The target is a bacterial DUF3343 domain-containing protein, and the sequence used here may be just one domain of it. The binding site lies where a helix runs beside a small sheet, and the binder is a 125-residue nanobody.

Target sequence: MESNVLYLFKNTRAVILAQKSIIKLNLKCLIIPVPRTISSECGMCIETKKSNEELIDKTLDELGIYYHKK

Starting nanobody: QVQLQESGGGLVQAGGSLRLSCAASGHTSSLYIVGWFRQAPGKEREFVGAISWVYGDTSYADSVKDRFTISRDNAKNTVYLEMNNLKPEDTAVYYCAASELLIKYPYLQGFYAYWGQGTQVTVSS

The two are predicted to dock like this:
């Protein structure tokens, strides 16, 4: 099952900080517009593989970066 | 806090070649993607191609694929657009743009925070 998980943040600065931490873990992440099925508002989120979820969650929690997953 | 400056534009005959440069200055260590865009008179600005630092890949618009090559020199502050087999349809102002984001769809102009002033390329028949 090669599925992705989306990480949503409250603003662009949070996306940038999260992206930096994920890159330091040598994990692949890509920035996409928030899909319209999730929100009609403009925004951006991080797309990554579900297999990375546990490590990313731990890292973002340790950094105090708030996020929502879809 | 990042400034971009294009150079290398000019007049060239159809079938010719030209190399554009995009020099970045300021806080350049925060940049992950550089893209090239172009705008012909009376037309909307369109994607030409992009290069990503983290994943080492390039992407190109179909209209320039196999004719244009994007590269970065050993100094991280300059990106090149090598244009070969130029056609009159390539006539445009060429812009470089940069992003602090690892964007999946590099053709989406709204994800680029920094833009150069552009350089004119004119291809005569």
């Amino acid at each position: 099952m090669e599925s992705n998980v989306l990480y949503l943040f409250k603003n662009t600065r949070a996306v940038i900080l999260a992206q930096k931490s994920i890159i330091k873990l040598n994990l692949k992440c890509l920035i996409i517009p928030v899909p319209r099925t999730i929100s009609s508002e403009c925004g951006m989120c991080i797309e990554t593989k579900k297999s990375n979820e546990e490590l990313i969650d731990k890292t973002l929690d340790e950094l105090g970066i708030y996020y929502h997953k879809k | 806090q990042v400034q971009l400056q294009e150079s290398g534009g000019g007049l060239v005959q159809a079938g010719g070649s030209l190399r554009l440069s995009c020099a970045a200055s300021g806080h350049t260590s925060s940049l992950y993607i550089v893209g090239w865009f172009r705008q012909a008179p009376g037309k909307e600005r369109e994607f030409v191609g992009a290069i990503s630092w983290v994943y080492g890949d390039t992407s190109y618009a179909d209209s320039v694929k196999d004719r244009f090559t994007i590269s970065r020199d050993n100094a991280k502050n300059t990106v090149y657009l090598e244009m070969n087999n130029l056609k009159p349809e390539d006539t445009a102002v060429y812009y470089c743009a940069a992003s602090e984001l690892l964007i999946k769809y590099p053709y989406l102009q709204g994800f680029y925070a920094y833009w150069g002033q552009g350089t004119q390329v004119t291809v005569s028949s």

Residues are numbered sequentially along each chain, with no antibody numbering scheme. All structures and binding effects described here are computed, and it would take experiments to confirm them.

At the start, the nanobody engages mainly through CDR3. Its L101 touches target I31 and M44, while L102 and K104 form backbone hydrogen bonds with target I31, and Y105, L108 and F111 gather around target P33. Y32 in CDR1 meets the target helix at Q19 and I23, and Y55 in CDR2 reaches target K28, C29 and L30. Each step mutates the nanobody and compares the result with the reference, the best design up to that point.

Q: What does F111L, in CDR3, do to the starting design?

A: The modelled interaction gets weaker. F111 rests against target I32 and P33, whereas leucine touches M44 instead, and the nanobody's Y105 also loses contact with P33. The broad aromatic ring probably covers this nonpolar patch better than leucine can. The starting design remains the reference.

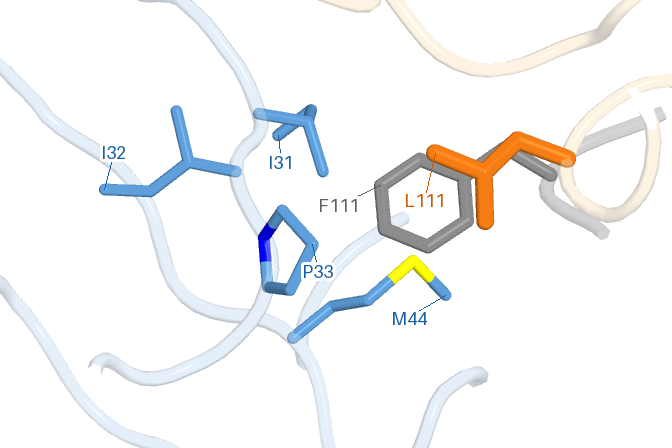
F111L near target I31, I32, P33 and M44, with the old side chain in gray, the new one in orange and target residues in blue. Throughout, dashed lines are the polar contacts of just the one model drawn; the text follows the consensus of the predictions, so the two can differ.

Q: How does the CDR3 mutation L101D fare?

A: Predicted affinity decreases sharply. L101 lies against target I31 and M44, and with aspartate the complex can no longer be modelled reliably. A charged group there would probably give up its water without finding a polar partner. Leucine stays.

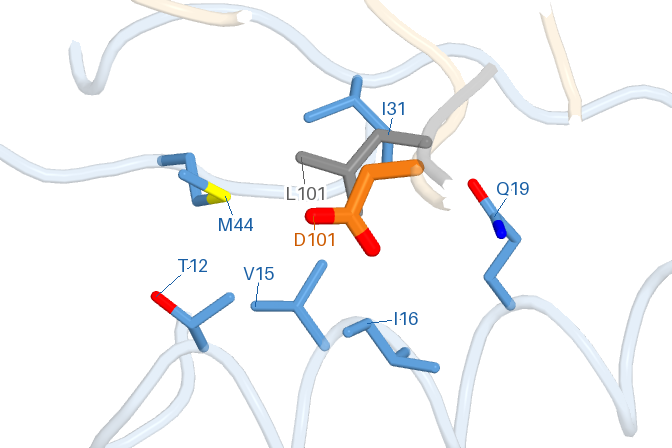
L101D beside target I16, I31 and M44.

Q: What follows from Y32H/L101K/K104Y, spanning CDR1 and CDR3?

A: This variant is a far poorer predicted binder, with no dependable binding geometry. The mutations replace the tyrosine against target Q19 and I23, put a charge beside I31 and M44, and remove the lysine that forms a salt bridge with E47. Any of them could contribute, and none is kept.

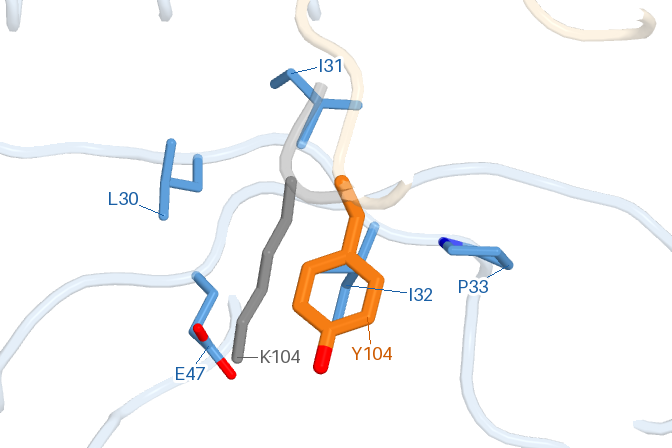
K104Y with target L30, I32 and E47.

Q: What is the effect of L101F?

A: Predicted affinity is essentially unchanged. Phenylalanine keeps the contacts with target I31 and M44 and extends to T12, V15 and I16 on the helix. Elsewhere, nanobody I103 gains target I31 and F111 gains M44, while Y105 loses P33. There appears to be room for a larger hydrophobic group, but the added contacts bring no clear benefit, so the reference stands.

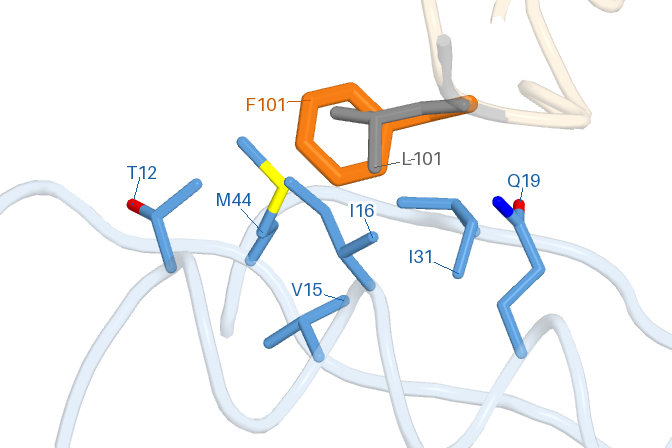
L101F among target T12, V15, I16, I31 and M44.

Q: What happens with L102D, the next position along CDR3?

A: The mutation is predicted to destabilize the complex severely. L102 lays its side chain against target Q19 and I23, and its backbone hydrogen-bonds to Q19 and the I31 backbone. The aspartate variant has no trustworthy placement, plausibly because a carboxylate is ill suited to this largely nonpolar space between helix and strand. It is discarded.

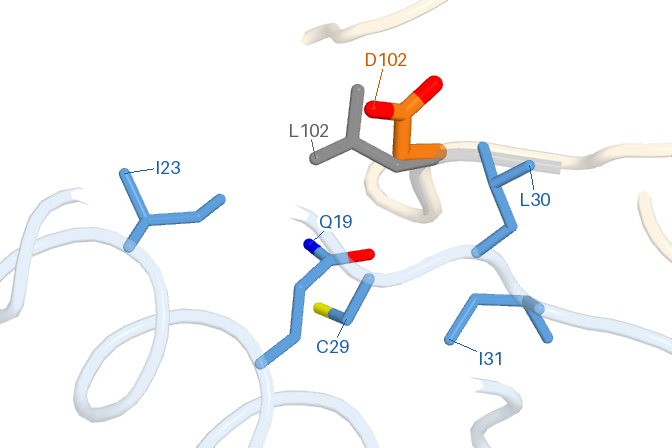
L102D near target Q19, I23 and I31.

Q: And L102P?

A: The nanobody is predicted to bind far more weakly, and its position on the target is uncertain. Proline is nonpolar, but it has no backbone NH and restricts the shape of the chain. It probably disrupts the hydrogen bonding that L102 has with target Q19 and I31. The reference keeps leucine.

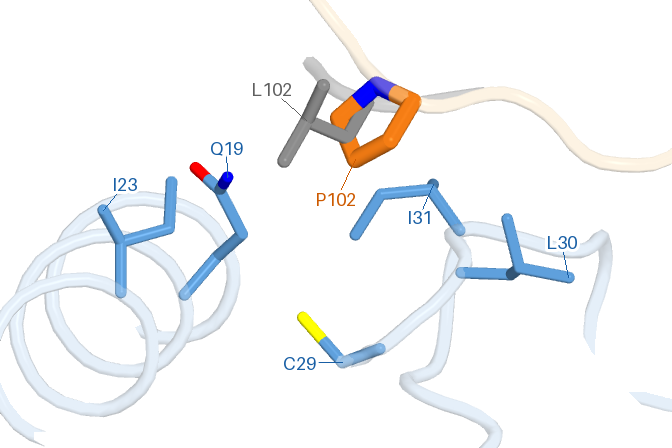
L102P near target Q19, L30 and I31.

Q: What comes of L101M/L102I/P106R, all in CDR3?

A: Predicted affinity increases. M101 preserves the contacts with target I31 and M44. I102 keeps its backbone hydrogen bonds and its contact with Q19, but leans on L30 instead of I23, and nanobody F111 now also reaches target M44. Position 106 has no consistent contact as either proline or arginine.

Isoleucine's branching near the backbone favors an extended chain, which may suit pairing with the target strand, though the gain cannot be assigned to one mutation. All three enter the new reference.

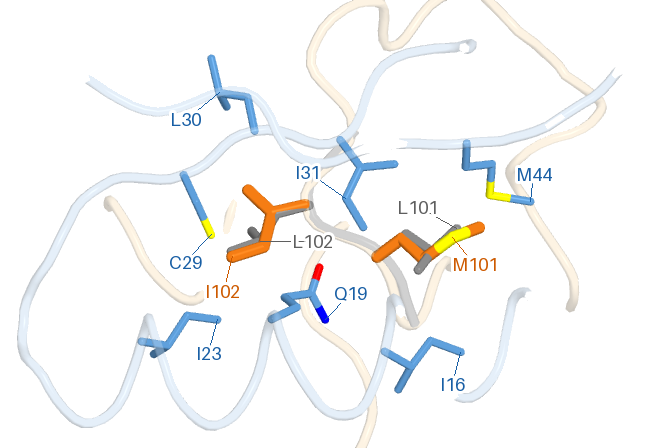
L101M and L102I with target Q19, I23, L30, I31 and M44.

Q: How does M101L/I102L/A113D compare with that reference?

A: The modelled interaction gets much weaker. L101 still touches target I31 and M44. L102 retains the backbone hydrogen bonds but loses isoleucine's side-chain contacts with Q19 and L30. CDR3 position 113 makes no lasting contact before or after. Looser packing at 102 may contribute, as may an effect of the new charge on the loop, but this step cannot separate them. The reference is unchanged.

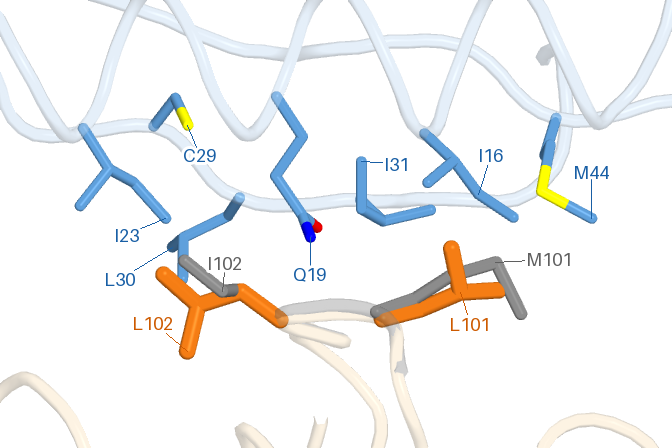
M101L and I102L with target Q19, L30, I31 and M44.

Q: What does M101Q do?

A: Predicted affinity falls steeply. M101 sits against target I31 and M44, while the glutamine variant yields no reliable model of the complex. Glutamine is close to methionine in size and is uncharged, so its polar amide is the likely problem. Together with the aspartate and phenylalanine results, this suggests that position 101 needs a hydrophobic side chain. Methionine is retained.

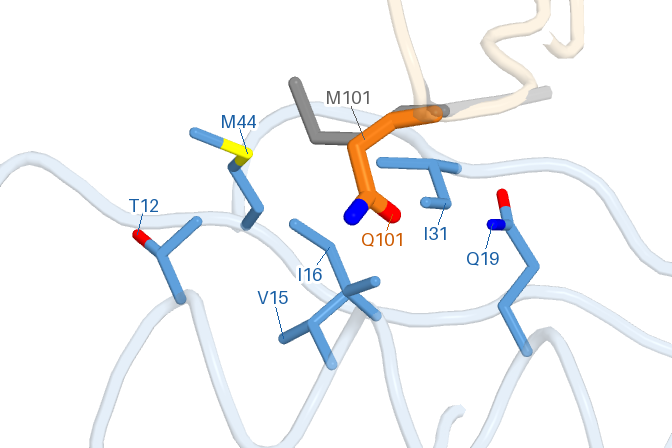
M101Q beside target I16, I31 and M44.

Q: What is the result of K104F, in CDR3?

A: It is predicted to destabilize the complex greatly, leaving the binding mode unresolved. K104 runs along target L30 and I32, pairs its backbone with I31 and ends in a salt bridge with E47. Phenylalanine could supply nonpolar surface, but neither the charge nor the flexible reach, which probably explains the loss. Lysine stays.

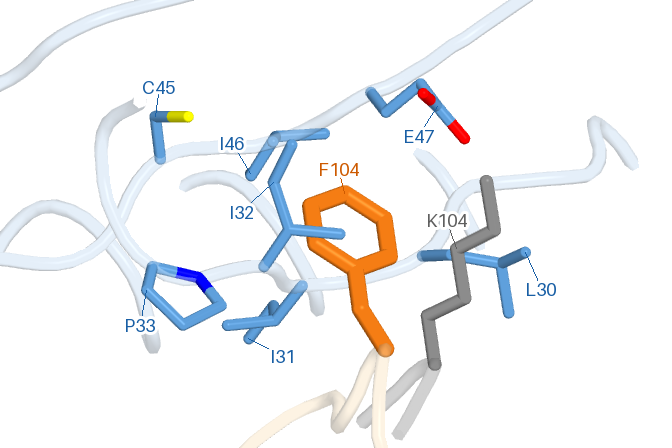
K104F with target L30, I32 and E47.

Q: Where does I102M/K104S/F111I lead?

A: It gives a much poorer predicted binder that cannot be placed with confidence. In the reference, I102 touches target Q19 and L30, K104 bridges to E47, and F111 covers I31, I32, P33 and M44. Serine cannot form that salt bridge and isoleucine lacks the broad ring, but the share of each mutation is unknown. None is carried forward.

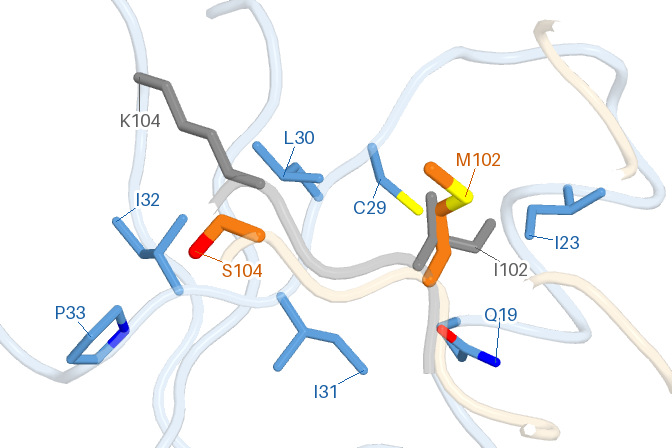
I102M and K104S with target Q19, L30, I31 and I32.

Q: How does K104H perform?

A: The variant is predicted to bind much more weakly, and no dependable arrangement emerges. Histidine is shorter than lysine and mostly uncharged at neutral pH. It is therefore unlikely both to lie along target L30 and I32 and to pair with E47, as K104 does. The reference holds.

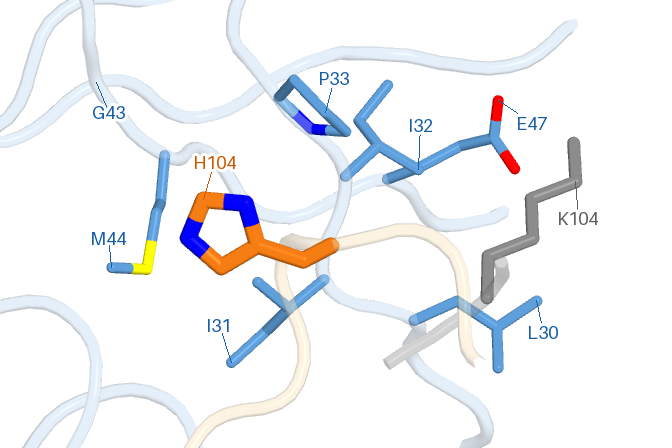
K104H with target L30, I32 and E47.

Q: What does Y55R, in CDR2, change?

A: The modelled interaction is about as strong as before. Y55 touches target K28 and hydrogen-bonds to the C29 backbone, whereas arginine makes no persistent contact. Nanobody Y32 also loses its contact with target Q19. These interactions seem to contribute little, but with no gain the reference keeps tyrosine.

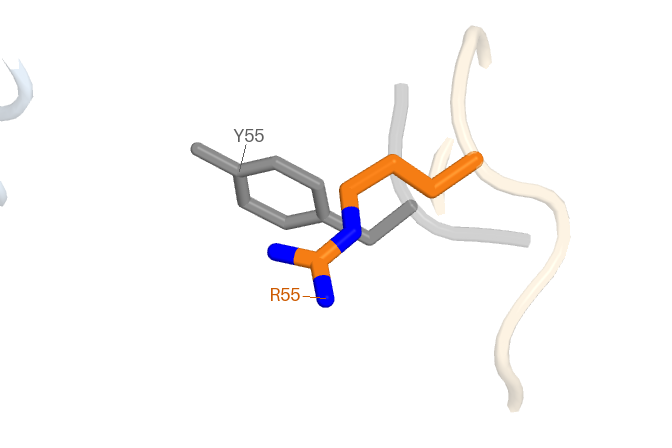
Y55R, with no target residue near enough to be drawn.

Q: And Y55F?

A: Predicted affinity again stays about level. Without the hydroxyl, the hydrogen bond to target C29 disappears, and the ring no longer holds against K28. Y32 once more loses target Q19. Both substitutions suggest that position 55 is peripheral, perhaps because water readily replaces its hydrogen bond. Y55 remains.

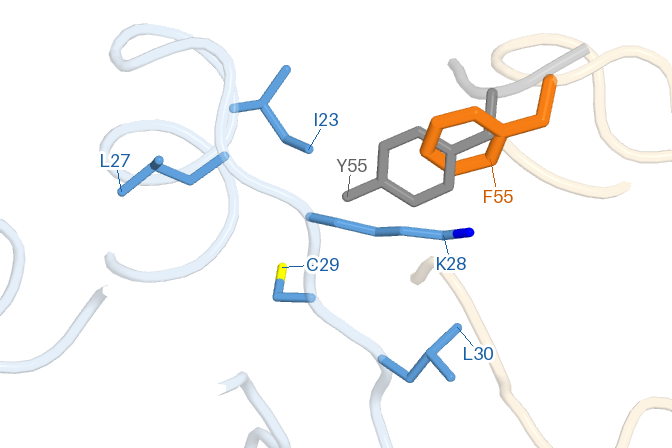
Y55F near target L27, K28, C29 and L30.

Q: What does K104Y do on its own?

A: The modelled interaction gets far weaker, with no well-defined complex. Tyrosine offers a hydroxyl, but it cannot reproduce the salt bridge from K104 to target E47, and its ring may fit badly along L30 and I32. Phenylalanine, histidine and tyrosine all point to a need for lysine's charge, its slim shape or both. The mutation is dropped.

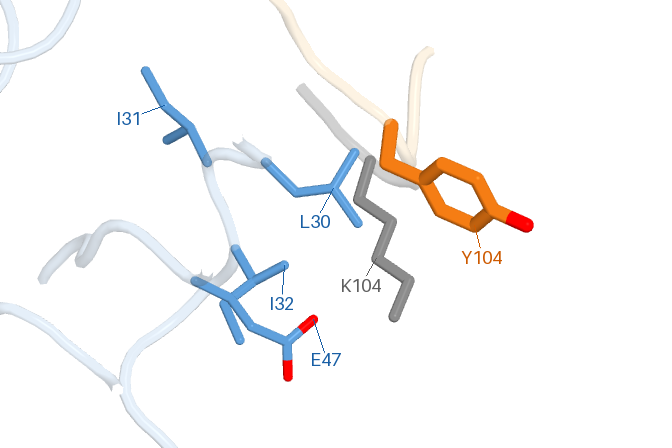
K104Y alongside target L30, I31, I32 and E47.

Q: What is the effect of E100V, in CDR3?

A: The nanobody is predicted to bind more tightly. Both glutamate and valine hydrogen-bond to target Q19 through the backbone. Elsewhere, packing is actually lost between nanobody I102 and target Q19, L108 and P33, and F111 and I32, so the contacts do not explain the gain. Removing a charge near the nonpolar target surface, or favoring an extended backbone, might help. V100 joins the reference.

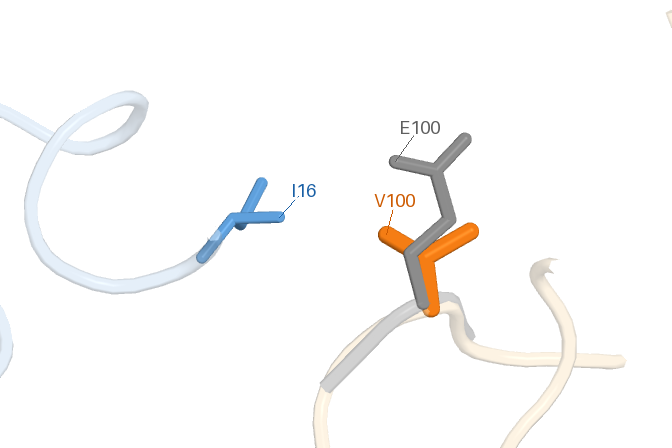
E100V near target I16.

Q: How does W53L, in CDR2, turn out?

A: It is predicted to stabilize the complex. Neither tryptophan nor leucine touches the target consistently, but nanobody I102 gains contact with target I23, and I103 with I31. The effect is probably indirect, with the smaller side chain perhaps letting CDR3 settle more closely. This variant becomes the reference.

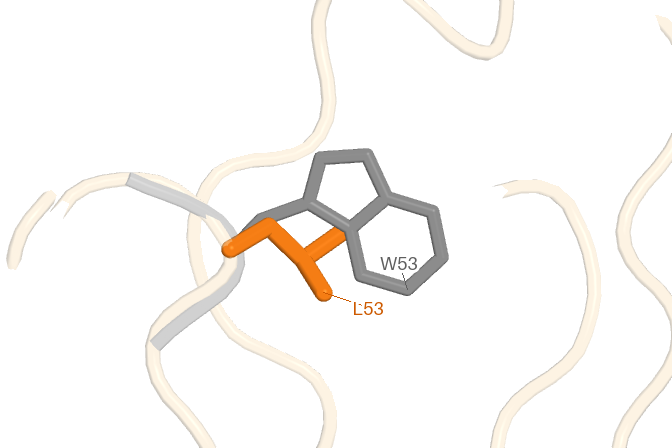
W53L, with no target residue within drawing range.

Q: What does I102L do in this setting?

A: Predicted affinity decreases. I102 fits against target Q19, I23, C29 and L30. Leucine keeps the backbone hydrogen bonds and still touches I23 and L30, but gives up the packing with Q19 and C29. Nanobody Y32 also loses target Q19, V54 loses I23, and Y55 loses a hydrogen bond to the L27 backbone. Since the two residues are isomers, shape is the likely cause. Isoleucine is kept.

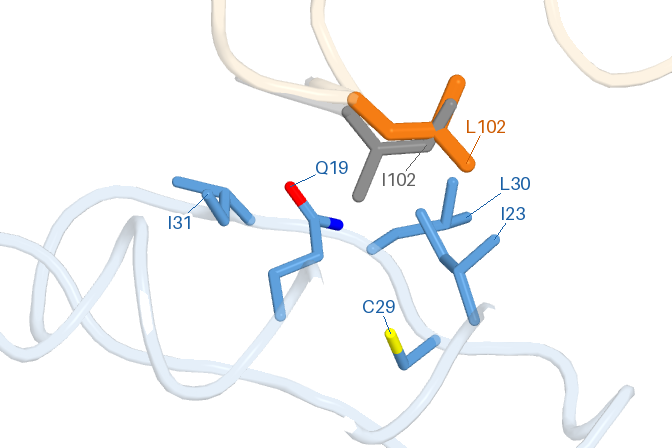
I102L among target Q19, I23, C29, L30 and I31.

The best design overall carries W53L/E100V/L101M/L102I/P106R. It is a far better predicted binder than the starting nanobody, and its interface is modelled with confidence.

Final nanobody: QVQLQESGGGLVQAGGSLRLSCAASGHTSSLYIVGWFRQAPGKEREFVGAISLVYGDTSYADSVKDRFTISRDNAKNTVYLEMNNLKPEDTAVYYCAASVMIIKYRYLQGFYAYWGQGTQVTVSS

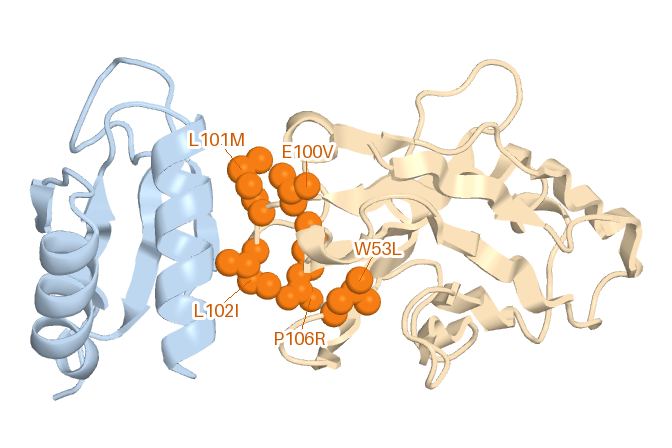
The whole final complex, with the target in pale blue, the nanobody in pale orange and side chains that differ from the start as orange spheres.

For this target, the predictions favor a CDR3 whose backbone pairs with target I31 through positions 102 and 104 and hydrogen-bonds to Q19 through 100 and 102. Position 101 needs a hydrophobic side chain against I31 and M44, with methionine, leucine and phenylalanine all accommodated. Isoleucine is preferred at 102, between helix and strand. Lysine at 104 spans L30 and I32 to reach E47, and phenylalanine is preferred to leucine at 111, where it covers P33 beside Y105.

Valine at 100 and leucine at 53 are also favored, probably for indirect reasons, while position 55 tolerates change. The substitutions the predictions argue against most strongly are polar or charged side chains at 101, aspartate or proline at 102, and an aromatic ring in place of the lysine at 104.